# Substitutions in a minibinder against a bacterial DNA methyltransferase

The target is a bacterial site-specific DNA-methyltransferase (adenine-specific).

Target sequence: MATRSTKINQKADLIWAIADKLTGVYKPHEYGDVILPLTVIRRFDCILCDTKDAVLKKYDEVKNLLMKDVLLRKTSKFYFYNTSKYTFERLMDDPDHIEYNFRDYLNGFSENVQNILEKFKFDGHITTMANKGIFYIVLKEYTTDRGNLHPDEISNLEMGYIFEKIIRRFSESHNEDAGQQSGD

Starting binder sequence: MADLEAFLQRLFGIIEDHPDAPEARRRFEAVKRSRGGEQRRRLRRASRLVSRLFWESIKERIFSNV

Co-folded model of the target and the binder:
Amino acid sequence: MATRSTKINQKADLIWAIADKLTGVYKPHEYGDVILPLTVIRRFDCILCDTKDAVLKKYDEVKNLLMKDVLLRKTSKFYFYNTSKYTFERLMDDPDHIEYNFRDYLNGFSENVQNILEKFKFDGHITTMANKGIFYIVLKEYTTDRGNLHPDEISNLEMGYIFEKIIRRFSESHNEDAGQQSGD
Amino acid sequence: MADLEAFLQRLFGIIEDHPDAPEARRRFEAVKRSRGGEQRRRLRRASRLVSRLFWESIKERIFSNV
Repeated sequence: MATRSTKINQKADLIWAIADKLTGVYKPHEYGDVILPLTVIRRFDCILCDTKDAVLKKYDEVKNLLMKDVLLRKTSKFYFYNTSKYTFERLMDDPDHIEYNFRDYLNGFSENVQNILEKFKFDGHITTMANKGIFYIVLKEYTTDRGNLHPDEISNLEMGYIFEKIIRRFSESHNEDAGQQSGD
Repeated sequence: MADLEAFLQRLFGIIEDHPDAPEARRRFEAVKRSRGGEQRRRLRRASRLVSRLFWESIKERIFSNV
């Protein structure tokens, strides 16, 4: 249907749509600190979606076993999994508790993913966006067609291009530090 | 300024163990020292390298740890 270039351009539109939601809460040079981690988390969400319900069912059976982690990885068909009842799509059902529910969702990831998420230092951004009332609408952008990062739609190579666009776009916003900076 | 360095600090923290991370850092330093069209070209190349290292570092922590 769409060519590779068109698909990547649609994902660039996602980046711009999210940046628009961050206006007034974050400064442009901070957008990458929000968009990059969320895009990684959404990719994991999309990778896991086809085996998610099997993992949840298996978790009820094995959660008290020493071999839990091995069995859940086998069930997910990846070296990681998520045992929270939520996905990005299911999070949309309860906007009023989005902050609490998203933290529950992140806590459901296997330990190897949680170690990655800790390096992002994202927890403070969850608080900030929730306090400013924008967290739900930011997450909702990832559930639209342009936010679909399923491996059948976006290969690992194409994900590299998406990350390149994020990194370049928000590194470019730091290029103009002379003459236009607001003082702190 | 400090904000650009904060973003780069987190990014390079994620890729810090990748053997090509020093090259990526050098390329971003070169971007900061250039202007105009050359700066855009260097930024594109540096961003491509860093994005590859970023995704590779994440995949190594997730997919290759047996």

Every structure and outcome here is a computational prediction, not a laboratory measurement.

## D to G at position 3

Changing D to G at binder position 3 greatly increases predicted affinity, and this mutant replaces the starting design as the baseline. In helix 1, D3 rests against target H29, whereas G3 only grazes target H174. Contacts also shift far away: binder K59 reaches target N156, and binder R61 gains a backbone hydrogen bond to target N112. Glycine has no side chain to offer, so the benefit may come from letting the binder settle differently.

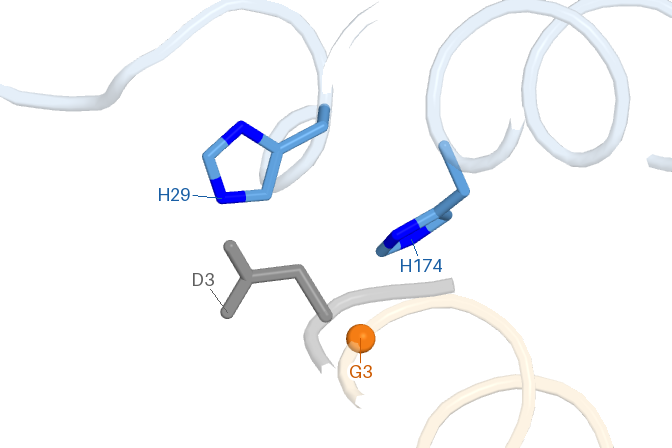
D to G at position 3, with the old residue in gray, the new one in orange, and target H29 and H174 in blue. Here and below, any dashes link polar atoms that lie close in one sampled model; the description keeps to bonds found in a majority of the models.

## L to I at 4, R to S at 35, F to L at 63, S to E at 64

This mutant combines L to I at position 4, R to S at 35, F to L at 63 and S to E at 64, and is predicted to bind more weakly. I4 keeps the same partners, target S171 and H174, while loop residue S35 has no lasting contact. In helix 3, position 63 trades target F78 for F44, I47 and F80, and position 64 loosens its hold on target Y79. A charge beside these aromatic rings may be unfavorable, but no single substitution can be blamed.

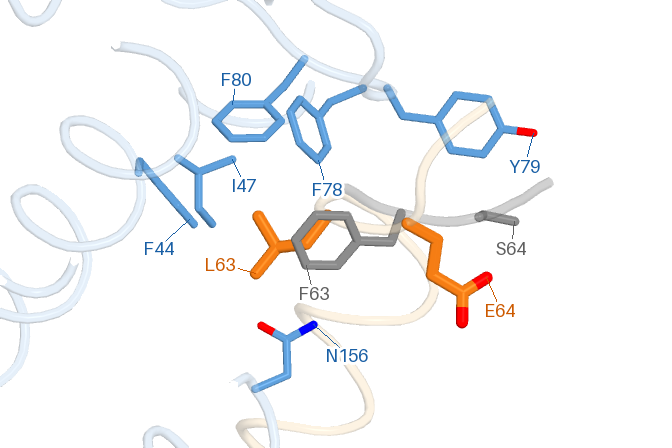
F to L at position 63 and S to E at 64, with target F44, I47, F78, Y79 and F80.

## F to Y at 7, R to L at 10, I to V at 14, R to M at 40

With F to Y at position 7, R to L at 10, I to V at 14 and R to M at 40, predicted binding is much weaker. Y7 gives up the contacts F7 makes with target D33, L36 and I167, meeting F170, S171 and H174 instead. L10 cannot form the salt bridge to target D33, and the shorter V14 loses target K119. M40 reaches target E172 and N175, but the losses along helix 1 plausibly outweigh this.

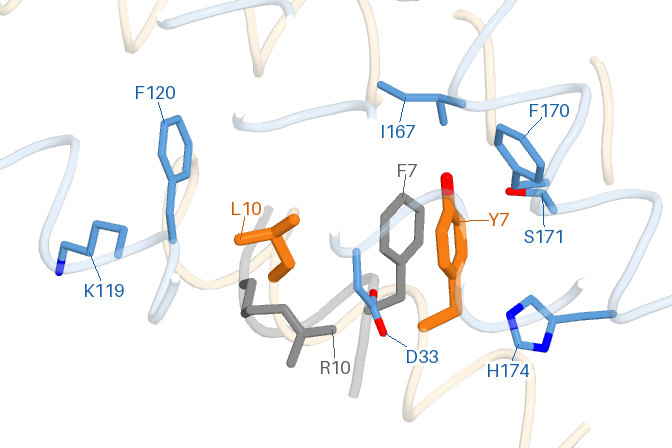
F to Y at position 7 and R to L at 10, with target D33, F120, I167 and F170.

## R to W at position 48

Substituting R to W at position 48 sharply decreases predicted affinity. In helix 3, R48 forms a salt bridge with target E164, although it also lies near the like-charged target R168. Tryptophan still touches E164 but cannot pair with its charge, suggesting that the salt bridge is worth more than relief from the repulsion.

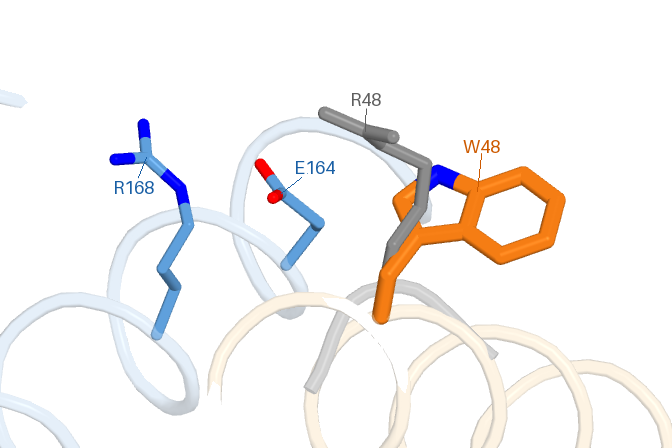
R to W at position 48, with target E164 and R168.

## L to H at position 43

L to H at position 43 is predicted to strengthen binding and is carried forward. Leucine at this helix 3 site lies against target S171, E172 and N175. Histidine keeps the first two, adds target R168, and hydrogen bonds to S171, including its backbone. A polar ring appears to suit this polar patch better than a hydrocarbon does.

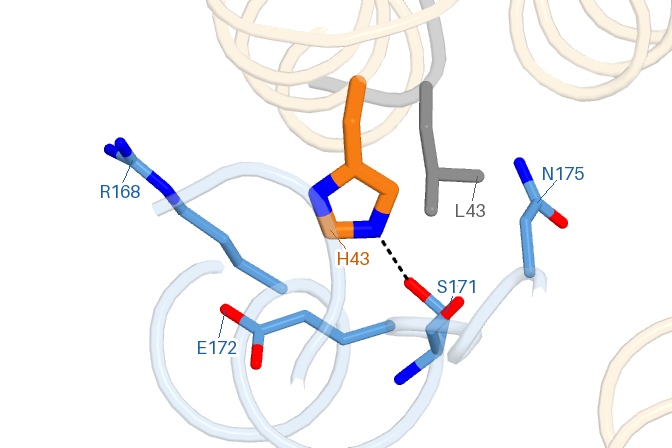
L to H at position 43, with target R168, S171, E172 and N175.

## I to L at position 62

I to L at position 62 leaves predicted affinity about the same, so the baseline stands. Near the end of helix 3, both isomers touch target F44 and F80 and make a backbone hydrogen bond to target N112. Leucine exchanges target Y79 for V113 and I116, apparently an even trade.

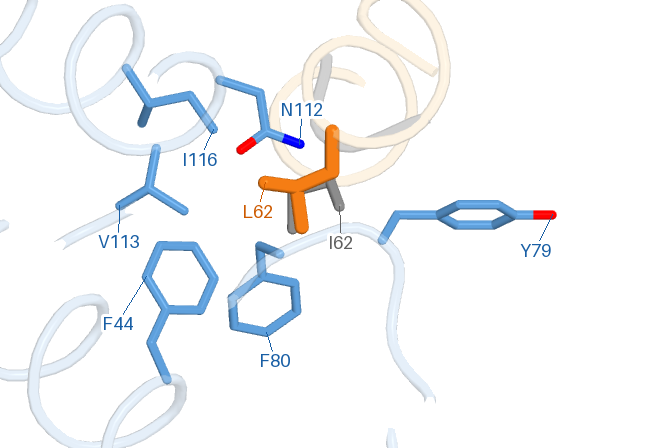
I to L at position 62, with target F44, Y79, F80, N112, V113 and I116.

## S to E at 47, F to Y at 54, R to Y at 61, I to K at 62

Together, S to E at position 47, F to Y at 54, R to Y at 61 and I to K at 62 are predicted to weaken binding severely. The mutant cannot be placed reliably on the target, so only the old contacts offer clues. S47 meets target R168, and R61 meets target I116 and K119. F54 sits among target L36, V40, F120, F163 and I167, while I62 faces aromatic rings. Adding a hydroxyl and a charge to these two nonpolar sites could be costly, though the four effects cannot be separated.

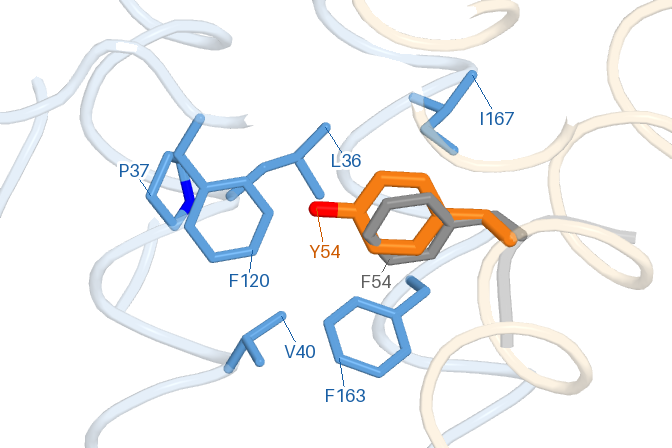
F to Y at position 54, with target L36, V40, F120, F163 and I167.

## F to R at position 63

The mutant with F to R at position 63 is predicted to bind more tightly and becomes the baseline. Both side chains lean on target Y79, so the contacts do not explain the gain. Arginine can lie against an aromatic ring while keeping its charge solvated, which may help at this helix end.

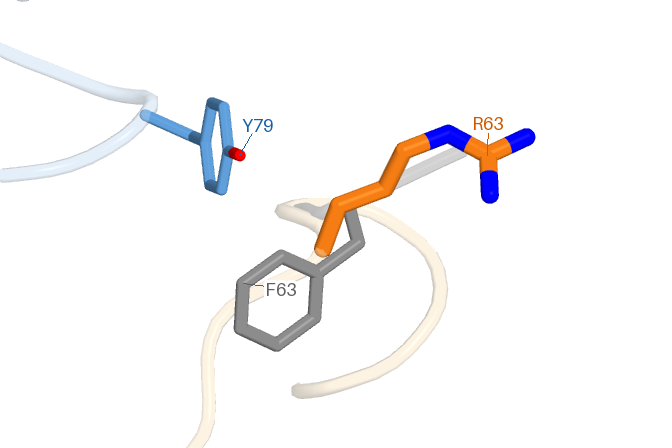
F to R at position 63, with target Y79.

## N to S at position 65

With N to S at position 65, predicted affinity decreases. N65, at the end of helix 3, has no consistent partner, whereas serine touches target N112. Meanwhile, binder F7 loses target S171 and binder F54 loses target I167. The new peripheral contact may come at the expense of the fit elsewhere.

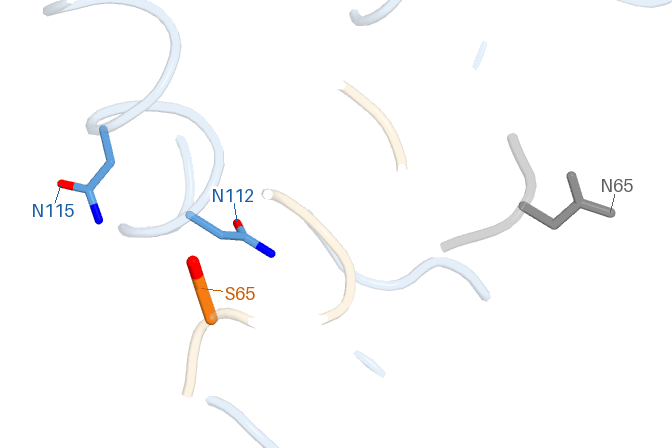
N to S at position 65, with target N112 and N115 and the old binder overlaid on the new pose.

## L to W at position 8

L to W at position 8 makes little difference to predicted binding and is not kept. In helix 1, leucine only brushes target S171, while tryptophan rests on it and hydrogen bonds to its backbone. Binder F28 loses that same serine and binder R10 loses target K121, perhaps cancelling the gain.

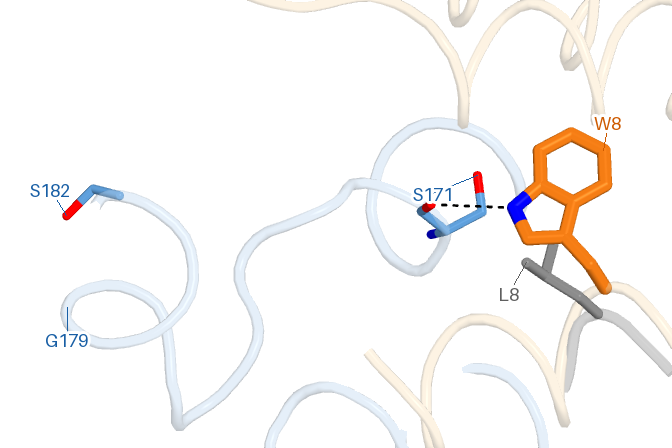
L to W at position 8, with target S171, G179 and S182.

## K to H at position 32

Changing K to H at position 32 makes predicted binding far weaker. Neither residue at this helix 2 site maintains contact with the target. Elsewhere, binder F7 loses target D33, and target I167 meets binder F28 while losing F54. The effect may be indirect, and the contacts do not account for its size.

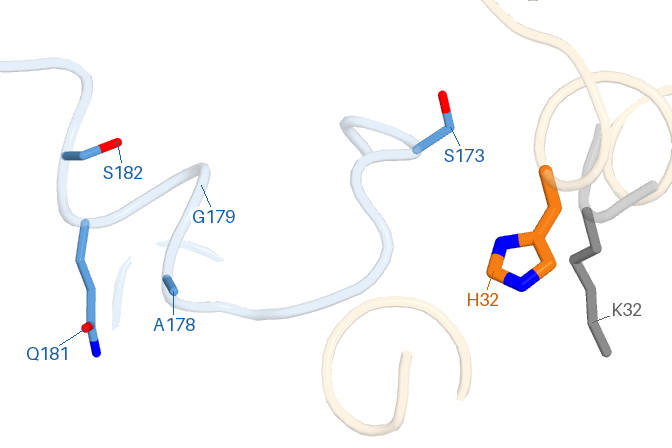
K to H at position 32, with target S173, A178, G179, Q181 and S182.

## I to E at position 14

I to E at position 14 causes a large decrease in predicted affinity. In the baseline, this helix 1 isoleucine lies against target F120, while the mutant has no dependable bound arrangement. Placing a carboxylate against that nonpolar ring probably strips away its water without supplying a partner for its charge.

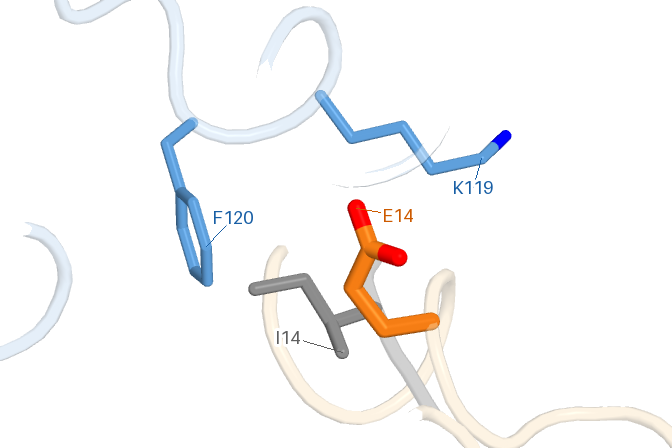
I to E at position 14, with target K119 and F120.

## R to M at position 61

After R to M at position 61, predicted binding is essentially unchanged, and arginine stays. Both residues reach from helix 3 to target I116 and K119. Methionine removes the positive charge near K119 without evident benefit, suggesting that packing matters more here than charge.

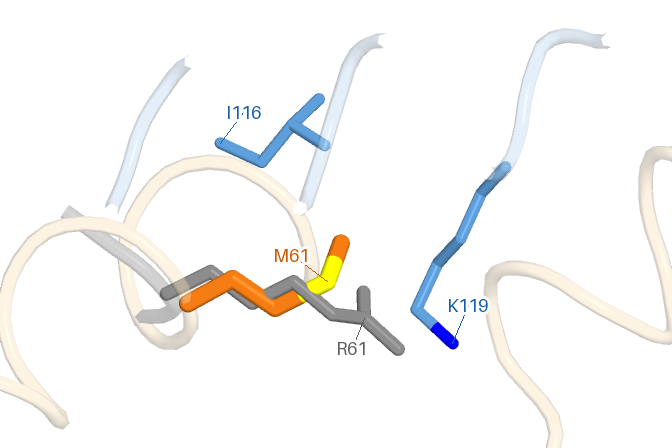
R to M at position 61, with target I116 and K119.

## I to L at position 62, alongside R63

On the baseline containing R63, I to L at position 62 has no clear effect on predicted affinity and is not adopted. Leucine retains target F44 and F80 and adds V113, I116 and a backbone hydrogen bond to N112. More contacts need not mean stronger predicted binding.

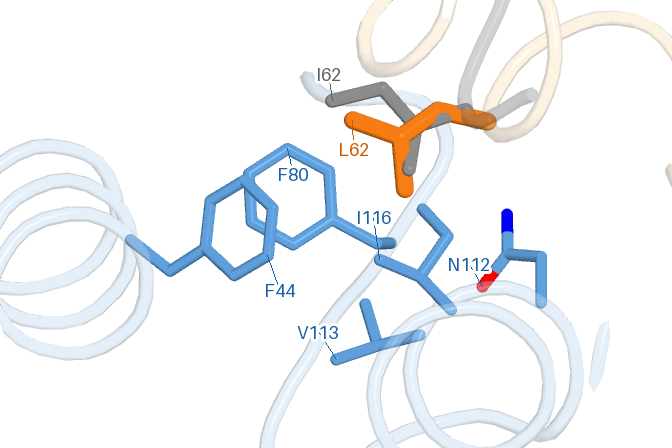
I to L at position 62, with target F44, F80, N112, V113 and I116.

## Q to R at 39, R to A at 45, S to G at 51, K to L at 59

Combining Q to R at position 39, R to A at 45, S to G at 51 and K to L at 59 increases predicted affinity, and all four enter the baseline. These helix 3 substitutions make little direct contact. Position 39 loses target E176, position 45 still has no steady partner, and position 59 still only skims target N156.

S51 rests on target E164, whereas G51 lightly meets target G160, F163, E164 and I167. One turn along, binder W55 gains target R43, F44 and I47. Glycine might make room for the helix to shift, but its contribution is not isolated.

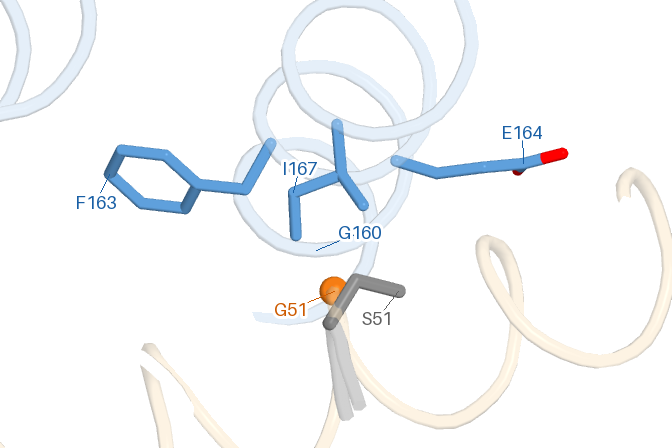
S to G at position 51, with target G160, F163, E164 and I167.

## I to L at position 62, alongside G51

On this baseline, I to L at position 62 is predicted to bind about as tightly, so isoleucine remains. Both residues contact target F44, F80, V113 and I116 and keep the backbone hydrogen bond to target N112, though leucine loses target Y79. The site seems indifferent to where the side chain branches.

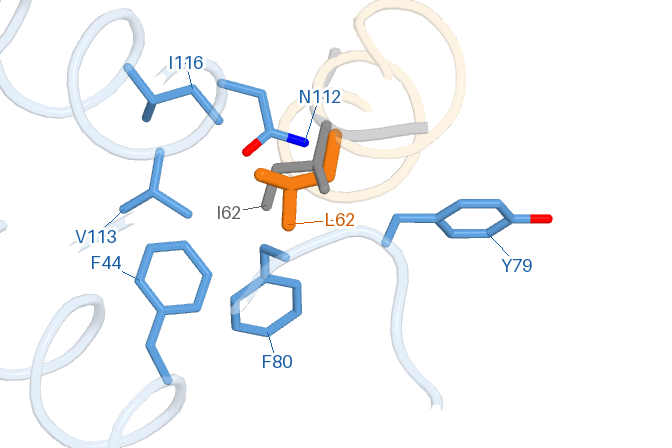
I to L at position 62, with target F44, Y79, F80, N112, V113 and I116.

## What this target wants from a binder

The best design carries G3, R39, H43, A45, G51, L59 and R63. Its interface is modelled with confidence, and it is predicted to bind far more tightly than the starting design.

Final binder sequence: MAGLEAFLQRLFGIIEDHPDAPEARRRFEAVKRSRGGERRRRHRAASRLVGRLFWESILERIRSNV

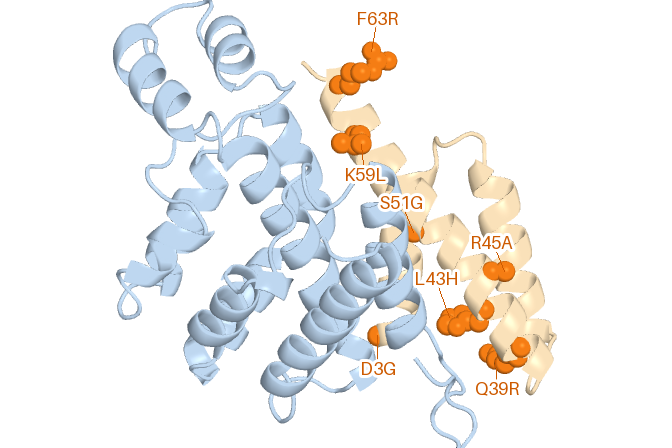
The whole final complex, with the target in pale blue, the binder in pale orange, and side chains that differ from the start as orange spheres.

The predictions favor a hydrophobic face built from helices 1 and 3. Binder F7, L11, I14 and F54 supply aromatic and aliphatic side chains to the surface around target L36, F120, F163 and I167. Binder W55, I58 and I62 extend this face toward target F44, F80 and I116, with leucine serving about equally well at 62.

Around that face, the predictions favor matched polar partners: binder R10 with target D33, binder R48 with target E164, and binder H43 with target S171. Arginine is preferred to phenylalanine at binder position 63 and glycine to aspartate at 3, while position 61 accepts arginine or methionine.

They disfavor putting charge into the hydrophobic face, most clearly at position 14, and trading the salt bridge at 48 for bulk. Positions without steady target contact also need care, since histidine at 32 and serine at 65 both weaken predicted binding.